Q: The target is a VOC family protein from Bacteroidota: MKSIEVIMIPVKDRQKAKEFYLKLGYHVVIEASDPHGEPWIQMGLPEGEATISLAGFHAVVCETDNIEKEAQEFSAKGIQVGKIDDTPWGRFAWIKDLDGNGVCLHQKNS

The starting binder is a nanobody, numbered sequentially: QVQLVESGGGSVQAGGSLRLSCAASGKTSNIFLMGWFRQAPGKEREGVAALFLVNGGRYYADSVKGRFTVSLDNAKNTVYLQMNSLKPEDTALYYCAAATVEEDEDGLLGLKWYWGQGTQVTVSA

A model of the two together, with the target as the first chain:
Amino acid sequence: MKSIEVIMIPVKDRQKAKEFYLKLGYHVVIEASDPHGEPWIQMGLPEGEATISLAGFHAVVCETDNIEKEAQEFSAKGIQVGKIDDTPWGRFAWIKDLDGNGVCLHQKNS
Amino acid sequence: QVQLVESGGGSVQAGGSLRLSCAASGKTSNIFLMGWFRQAPGKEREGVAALFLVNGGRYYADSVKGRFTVSLDNAKNTVYLQMNSLKPEDTALYYCAAATVEEDEDGLLGLKWYWGQGTQVTVSA
């Protein structure tokens, strides 16, 4: 793993959390309404590349140069790694930590 | 349970423009990635543009960079694809797609993909 790209932060009320982070100086990158009251909200800082996602669970999305190699290395250490999903936006594999928090490996396309 | 409905496809002459829309409904709060794919007859489906969660959240295929723009209307839960300077090779069935992060039956996390019905774009010479 090289860097953290996204931090998914669990919140009870996404609209109130958005207002809180706006006061801290974050800006909205993505906001999509949900009729069930749980909008998709992603926020960033003006000079940072990493973002936060206001979500229902905690996770980190991390960059890797070689997702197969790292997945194999983690599996050899007894870590269960989900299937590798190939997309035009990169390759993704998910891990749960001991407490059920998410770790996502993301390999960008060359 | 995400439902996606595309609109805005049609026929246009080369050099023209079209704007595709994708309205998302259902449990959209778990969407991790949302974007546009296209498939020309006899070819594999390819990614075109996406809203992604890193570095301002936008990705474009090399073949469309500078010509296509993806955007989001926060109030309407709608993703747009603005297609400018269209070429005959852009002719395809365009799909909106979303991926959510969900547990599988074994309790492992992974992406689950949801697809729209597709909207036809035809560019004549």

A: Nothing here is measured; all structures and binding effects are model predictions.

Q: With N30->I/L111->F, how would the binder fare against the starting design?

A: Likely better, so this becomes the reference for further swaps. In CDR1, I30 meets target M8, A55 and F57, where asparagine had no steady partner. In CDR3, F111 keeps target D85 and F92 and adds W94. Both plausibly bury more hydrophobic surface, though the pose also shifts and neither swap is isolated.

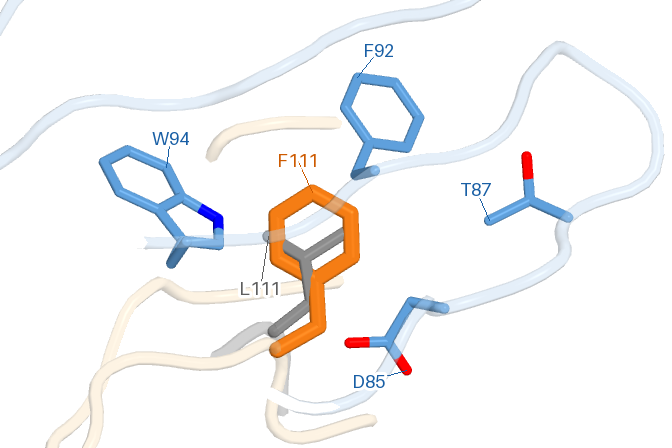
L111->F beside target D85, T87, F92 and W94, with the old side chain gray, the new orange and the target blue. The close-ups each come from a single predicted structure, whose polar contacts are dashed; the discussion ignores those that don't recur across predictions.

Q: What would you expect from L33->K/G107->W?

A: Much weaker predicted binding, with no reliable pose. Binder L33 grazed target F92, and G107's backbone hydrogen-bonded to target K96. Charge near the ring or bulk replacing glycine could be responsible.

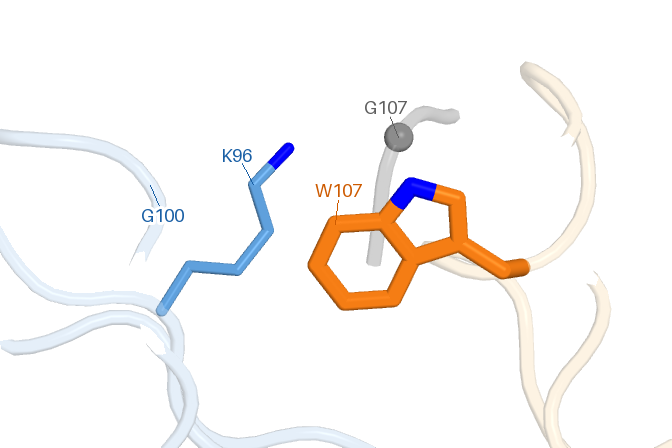
G107->W laid onto the earlier pose, near target K96 and G100.

Q: Does L53->S/G56->L/F111->D hold on as well as the reference?

A: No, it is predicted to hold far less well, and its placement is uncertain. The swaps remove binder L53 from target I30 and W40 and put an acid beside target D85, F92 and W94, plausibly trading packing for repulsion.

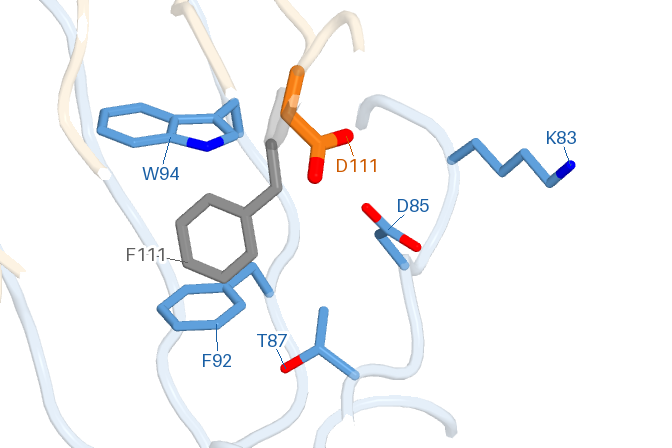
F111->D near target D85, F92 and W94.

Q: Does G26->I/F52->M reduce binding?

A: No, predicted binding holds, and the reference stays. Binder position 26 remains peripheral. In CDR2, M52 keeps target F92 and adds H106, suggesting that a flexible hydrophobe can replace the ring.

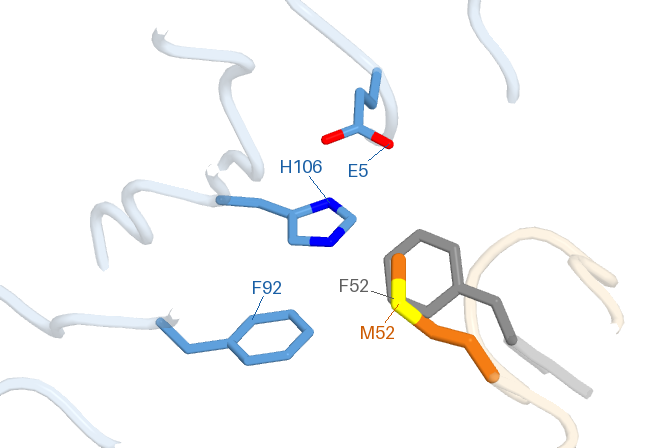
F52->M with target E5, F92 and H106.

Q: Is complex formation favoured by G26->E/L108->I/L109->K?

A: Disfavoured, the model says, with no dependable pose. Binder L108 lay against target Q80, and L109 against target W94 and K96. Lysine beside K96, or glutamate near target D34, might be repelled.

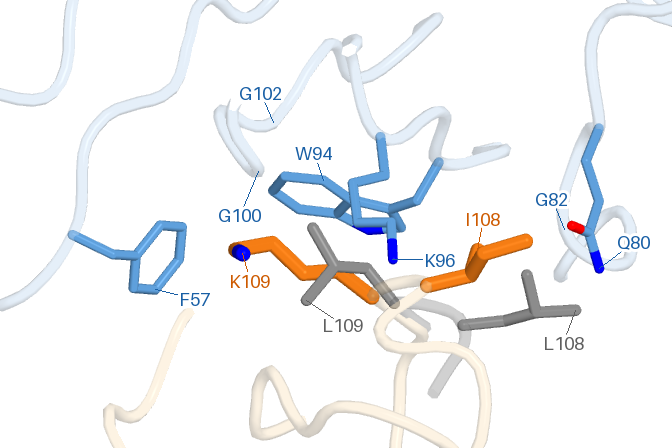
L108->I/L109->K near target Q80, W94 and K96.

Q: Would G56->N/V101->L/G107->S hurt the grip?

A: Yes, it would probably weaken. Binder N56 settles against target V29 and I30, L101 keeps target F57 and W94, and S107 retains the bond to target K96. Binder I31 leaves target W40, but the contacts offer little explanation.

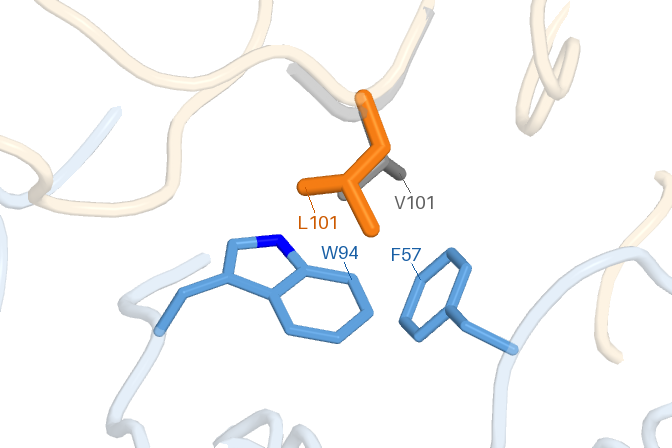
V101->L beside target F57 and W94.

Q: How would I30->V/F111->I compare with the reference?

A: Likely worse, with no trustworthy pose. Both side chains stay hydrophobic but shrink, so they may fall short of target M8 and F57 on one side and F92 and W94 on the other.

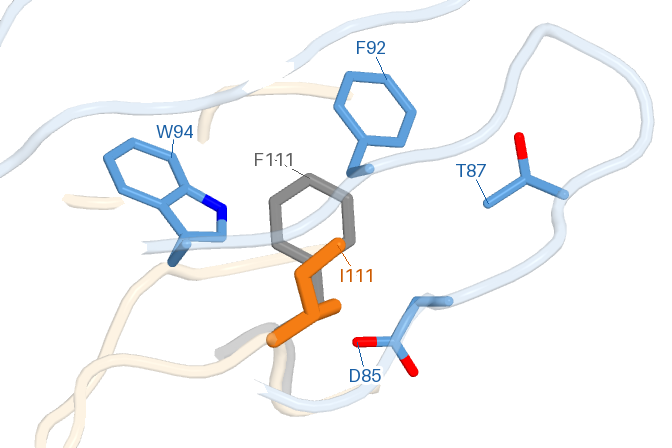
F111->I near target D85, F92 and W94.

Q: What should N55->P do?

A: Expect stronger binding, probably; it becomes the reference. The asparagine only skimmed the target, whereas proline rests on target E5 and may stiffen CDR2. Contacts rearrange elsewhere too, with binder V54 reaching target H106 and binder L108 reaching target G82.

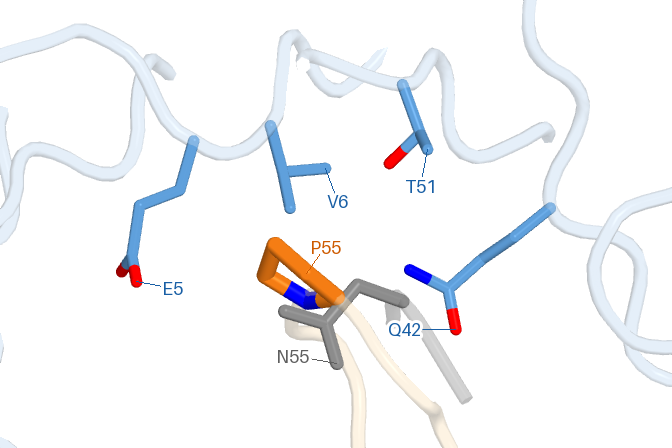
N55->P near target E5, V6, Q42 and T51.

Q: Does L108->G hold on as well?

A: No, less well in the prediction. Leucine covered target Q80 and G82, while glycine has no steady partner, and binder F111 loses its backbone bond to target D85. The leucine seems to help seat CDR3 in this design.

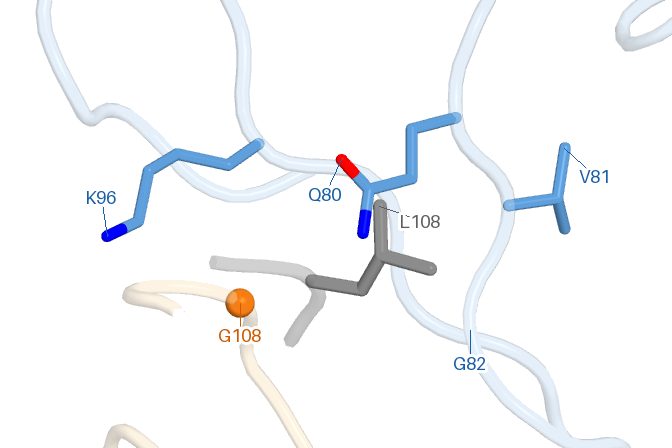
L108->G near target Q80, G82 and K96.

Q: Does S29->D/G35->I reduce binding?

A: No, it increases predicted binding, and both swaps enter the reference. Neither original residue had a steady contact. Now binder I35 leans on target T87, perhaps filling a gap, and D29 brushes target G56 and R14, whose charge could suit it.

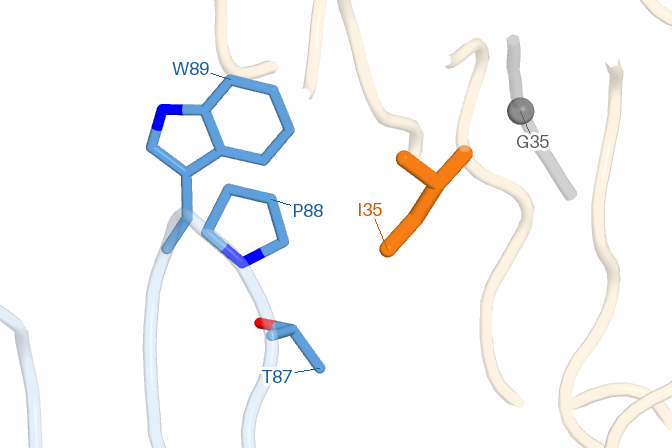
G35->I beside target T87, P88 and W89.

Q: Is the complex favoured by F32->Y/V101->W?

A: Strongly disfavoured in the model, which finds no convincing pose. Binder F32 nestled among target M8, V61, F92 and W94, and V101 against target F57 and W94. This hydrophobic patch may lack room for a hydroxyl or an indole.

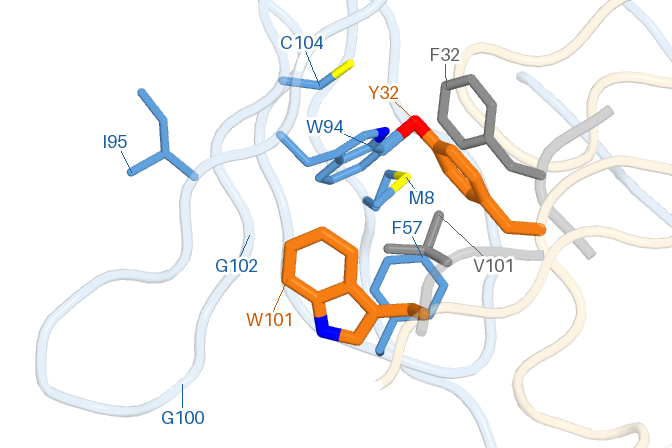
F32->Y/V101->W near target M8, F57 and W94.

Q: Would D29->S/P55->S/F111->L hurt the grip?

A: Yes, weaker binding is expected. Binder S29 moves to target E38, S55 trades packing on target E5 and V6 for a backbone bond to Q42, and L111 misses target W94. New hydrogen bonds apparently fail to repay the lost packing.

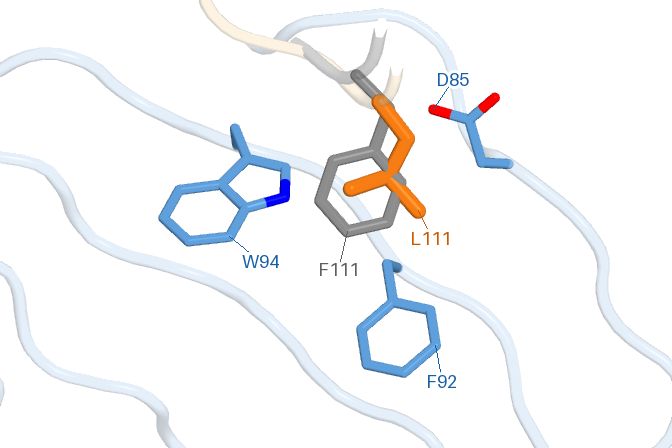
F111->L with target D85, F92 and W94.

Q: How would F52->D/F111->L fare?

A: Likely worse than the reference. Binder position 52 leaves target W89 and F92, and L111 again misses target W94. Either loss of aromatic packing could contribute.

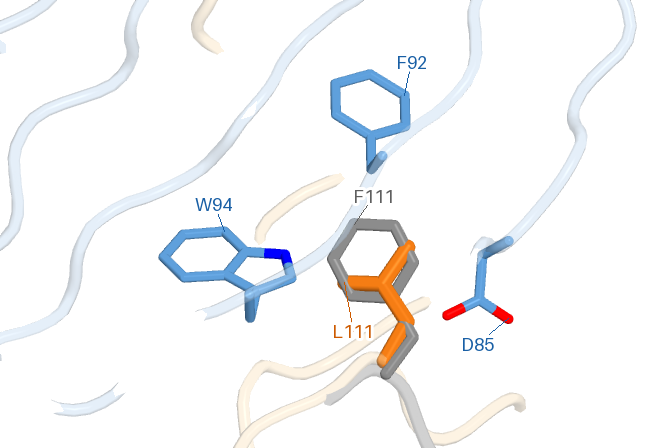
F111->L beside target D85, F92 and W94.

Q: What would you expect from F52->N/G110->H?

A: Weaker binding, likely. Binder H110 picks up target K83, but N52 gives up target W89 and F92 and merely grazes Q42. A small polar side chain seems ill suited to those rings even when uncharged.

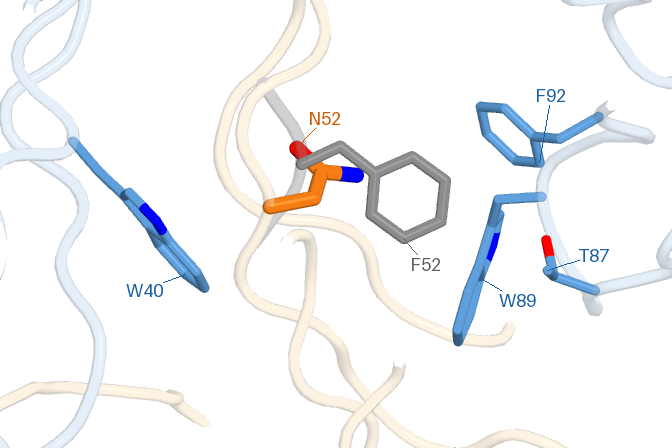
F52->N near target W40, W89 and F92.

Q: Does D29->A/L51->R/G57->L hold on as well?

A: No, predicted binding is far weaker. Binder L51 packed on target W40, which arginine hardly reaches, and neither A29 nor L57 finds a steady partner. The pose shifts and binder F32 leaves target M8, so the harm may extend beyond the swapped sites.

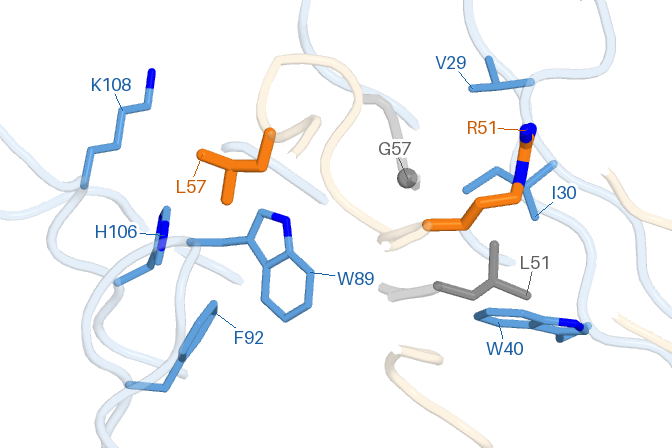
L51->R/G57->L near target V29, I30 and W40.

Q: Does F52->G reduce binding?

A: Yes, according to the prediction. Packing on target W89 and F92 disappears from this position, and binder I35 leaves target T87. This lone swap supports the need for a sizeable side chain here.

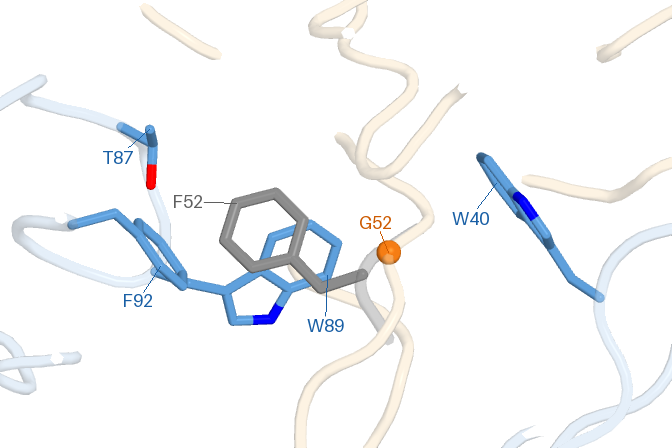
F52->G near target T87, W89 and F92.

Q: Is the complex favoured by L53->R/D106->N/L108->G?

A: Favoured, as modelled, making this the reference. Binder R53 keeps target W40, adds M8, and hydrogen-bonds to target S53 and the backbone of L54; arginine offers both a long packing stem and a polar tip. Binder N106 gains a backbone bond to target Q80, which G108 now only grazes. Since L108->G alone was unfavourable, its companions may be compensating.

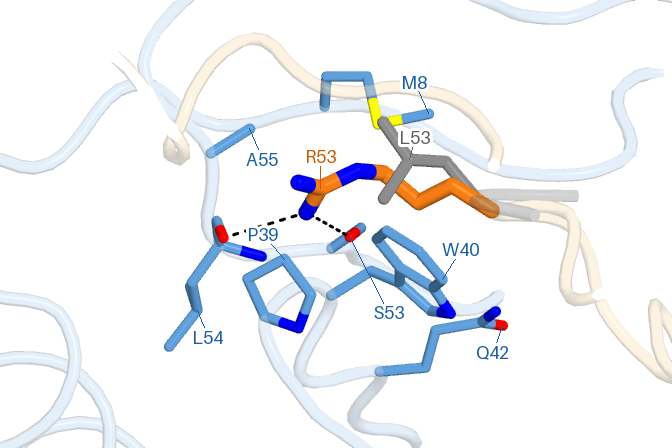
L53->R among target M8, W40, S53 and L54.

Q: Would F32->Y/V101->L hurt the grip?

A: Yes, it is predicted to weaken. Binder L101 keeps target F57 and W94, but Y32 retains only target M8, losing V61, F92 and W94. Binder D29 and I30 also lose contacts, suggesting that CDR1 is displaced.

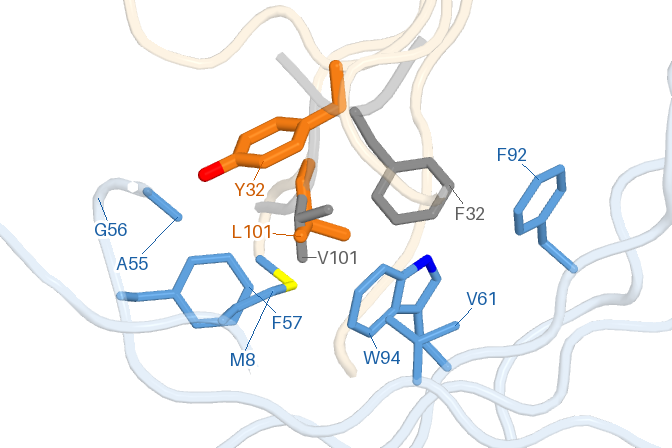
F32->Y/V101->L near target M8, F57, F92 and W94.

Q: Which design comes out best?

A: The reference from the L53->R/D106->N/L108->G round, which also carries S29->D/N30->I/G35->I/N55->P/L111->F. It is predicted to bind far better than the start, with a confidently modelled interface.

Its sequence is: QVQLVESGGGSVQAGGSLRLSCAASGKTDIIFLMIWFRQAPGKEREGVAALFRVPGGRYYADSVKGRFTVSLDNAKNTVYLQMNSLKPEDTALYYCAAATVEEDENGGLGFKWYWGQGTQVTVSA

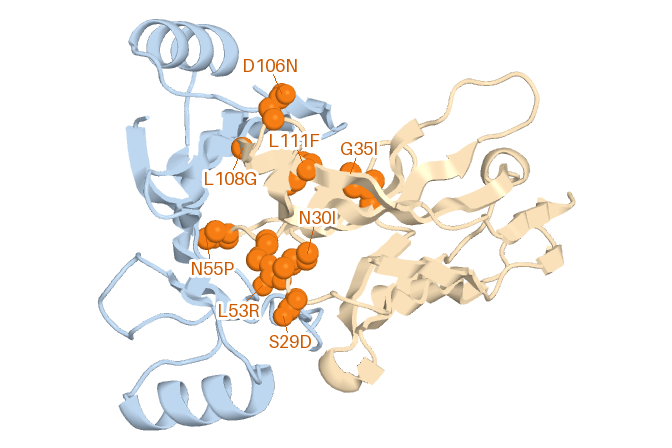
The whole final complex, with the target pale blue, the binder pale orange and side chains that differ from the start as orange spheres.

Q: What does this target want from a binder?

A: The predictions favour well-fitted hydrophobic cover for target M8, F57, W89, F92 and W94. The binder supplies it with phenylalanine at 32 and 111, isoleucine at 30, valine at 101 and a large hydrophobe at 52, where methionine also seems tolerated. Around these, binder L51 covers target W40, I35 meets target T87, and P55 rests on target E5 and V6.

Polar groups appear useful where they have partners: binder R53 with target S53 and L54, D29 with the backbone of target G56, N106 with target Q80, and E103 and G107 with target K96.

The predictions argue against small or polar residues at binder 52. More tentatively, because these swaps came in groups, avoid shrinking 111, enlarging 101, tyrosine at 32, and charge at 33, 51, 109 or 111.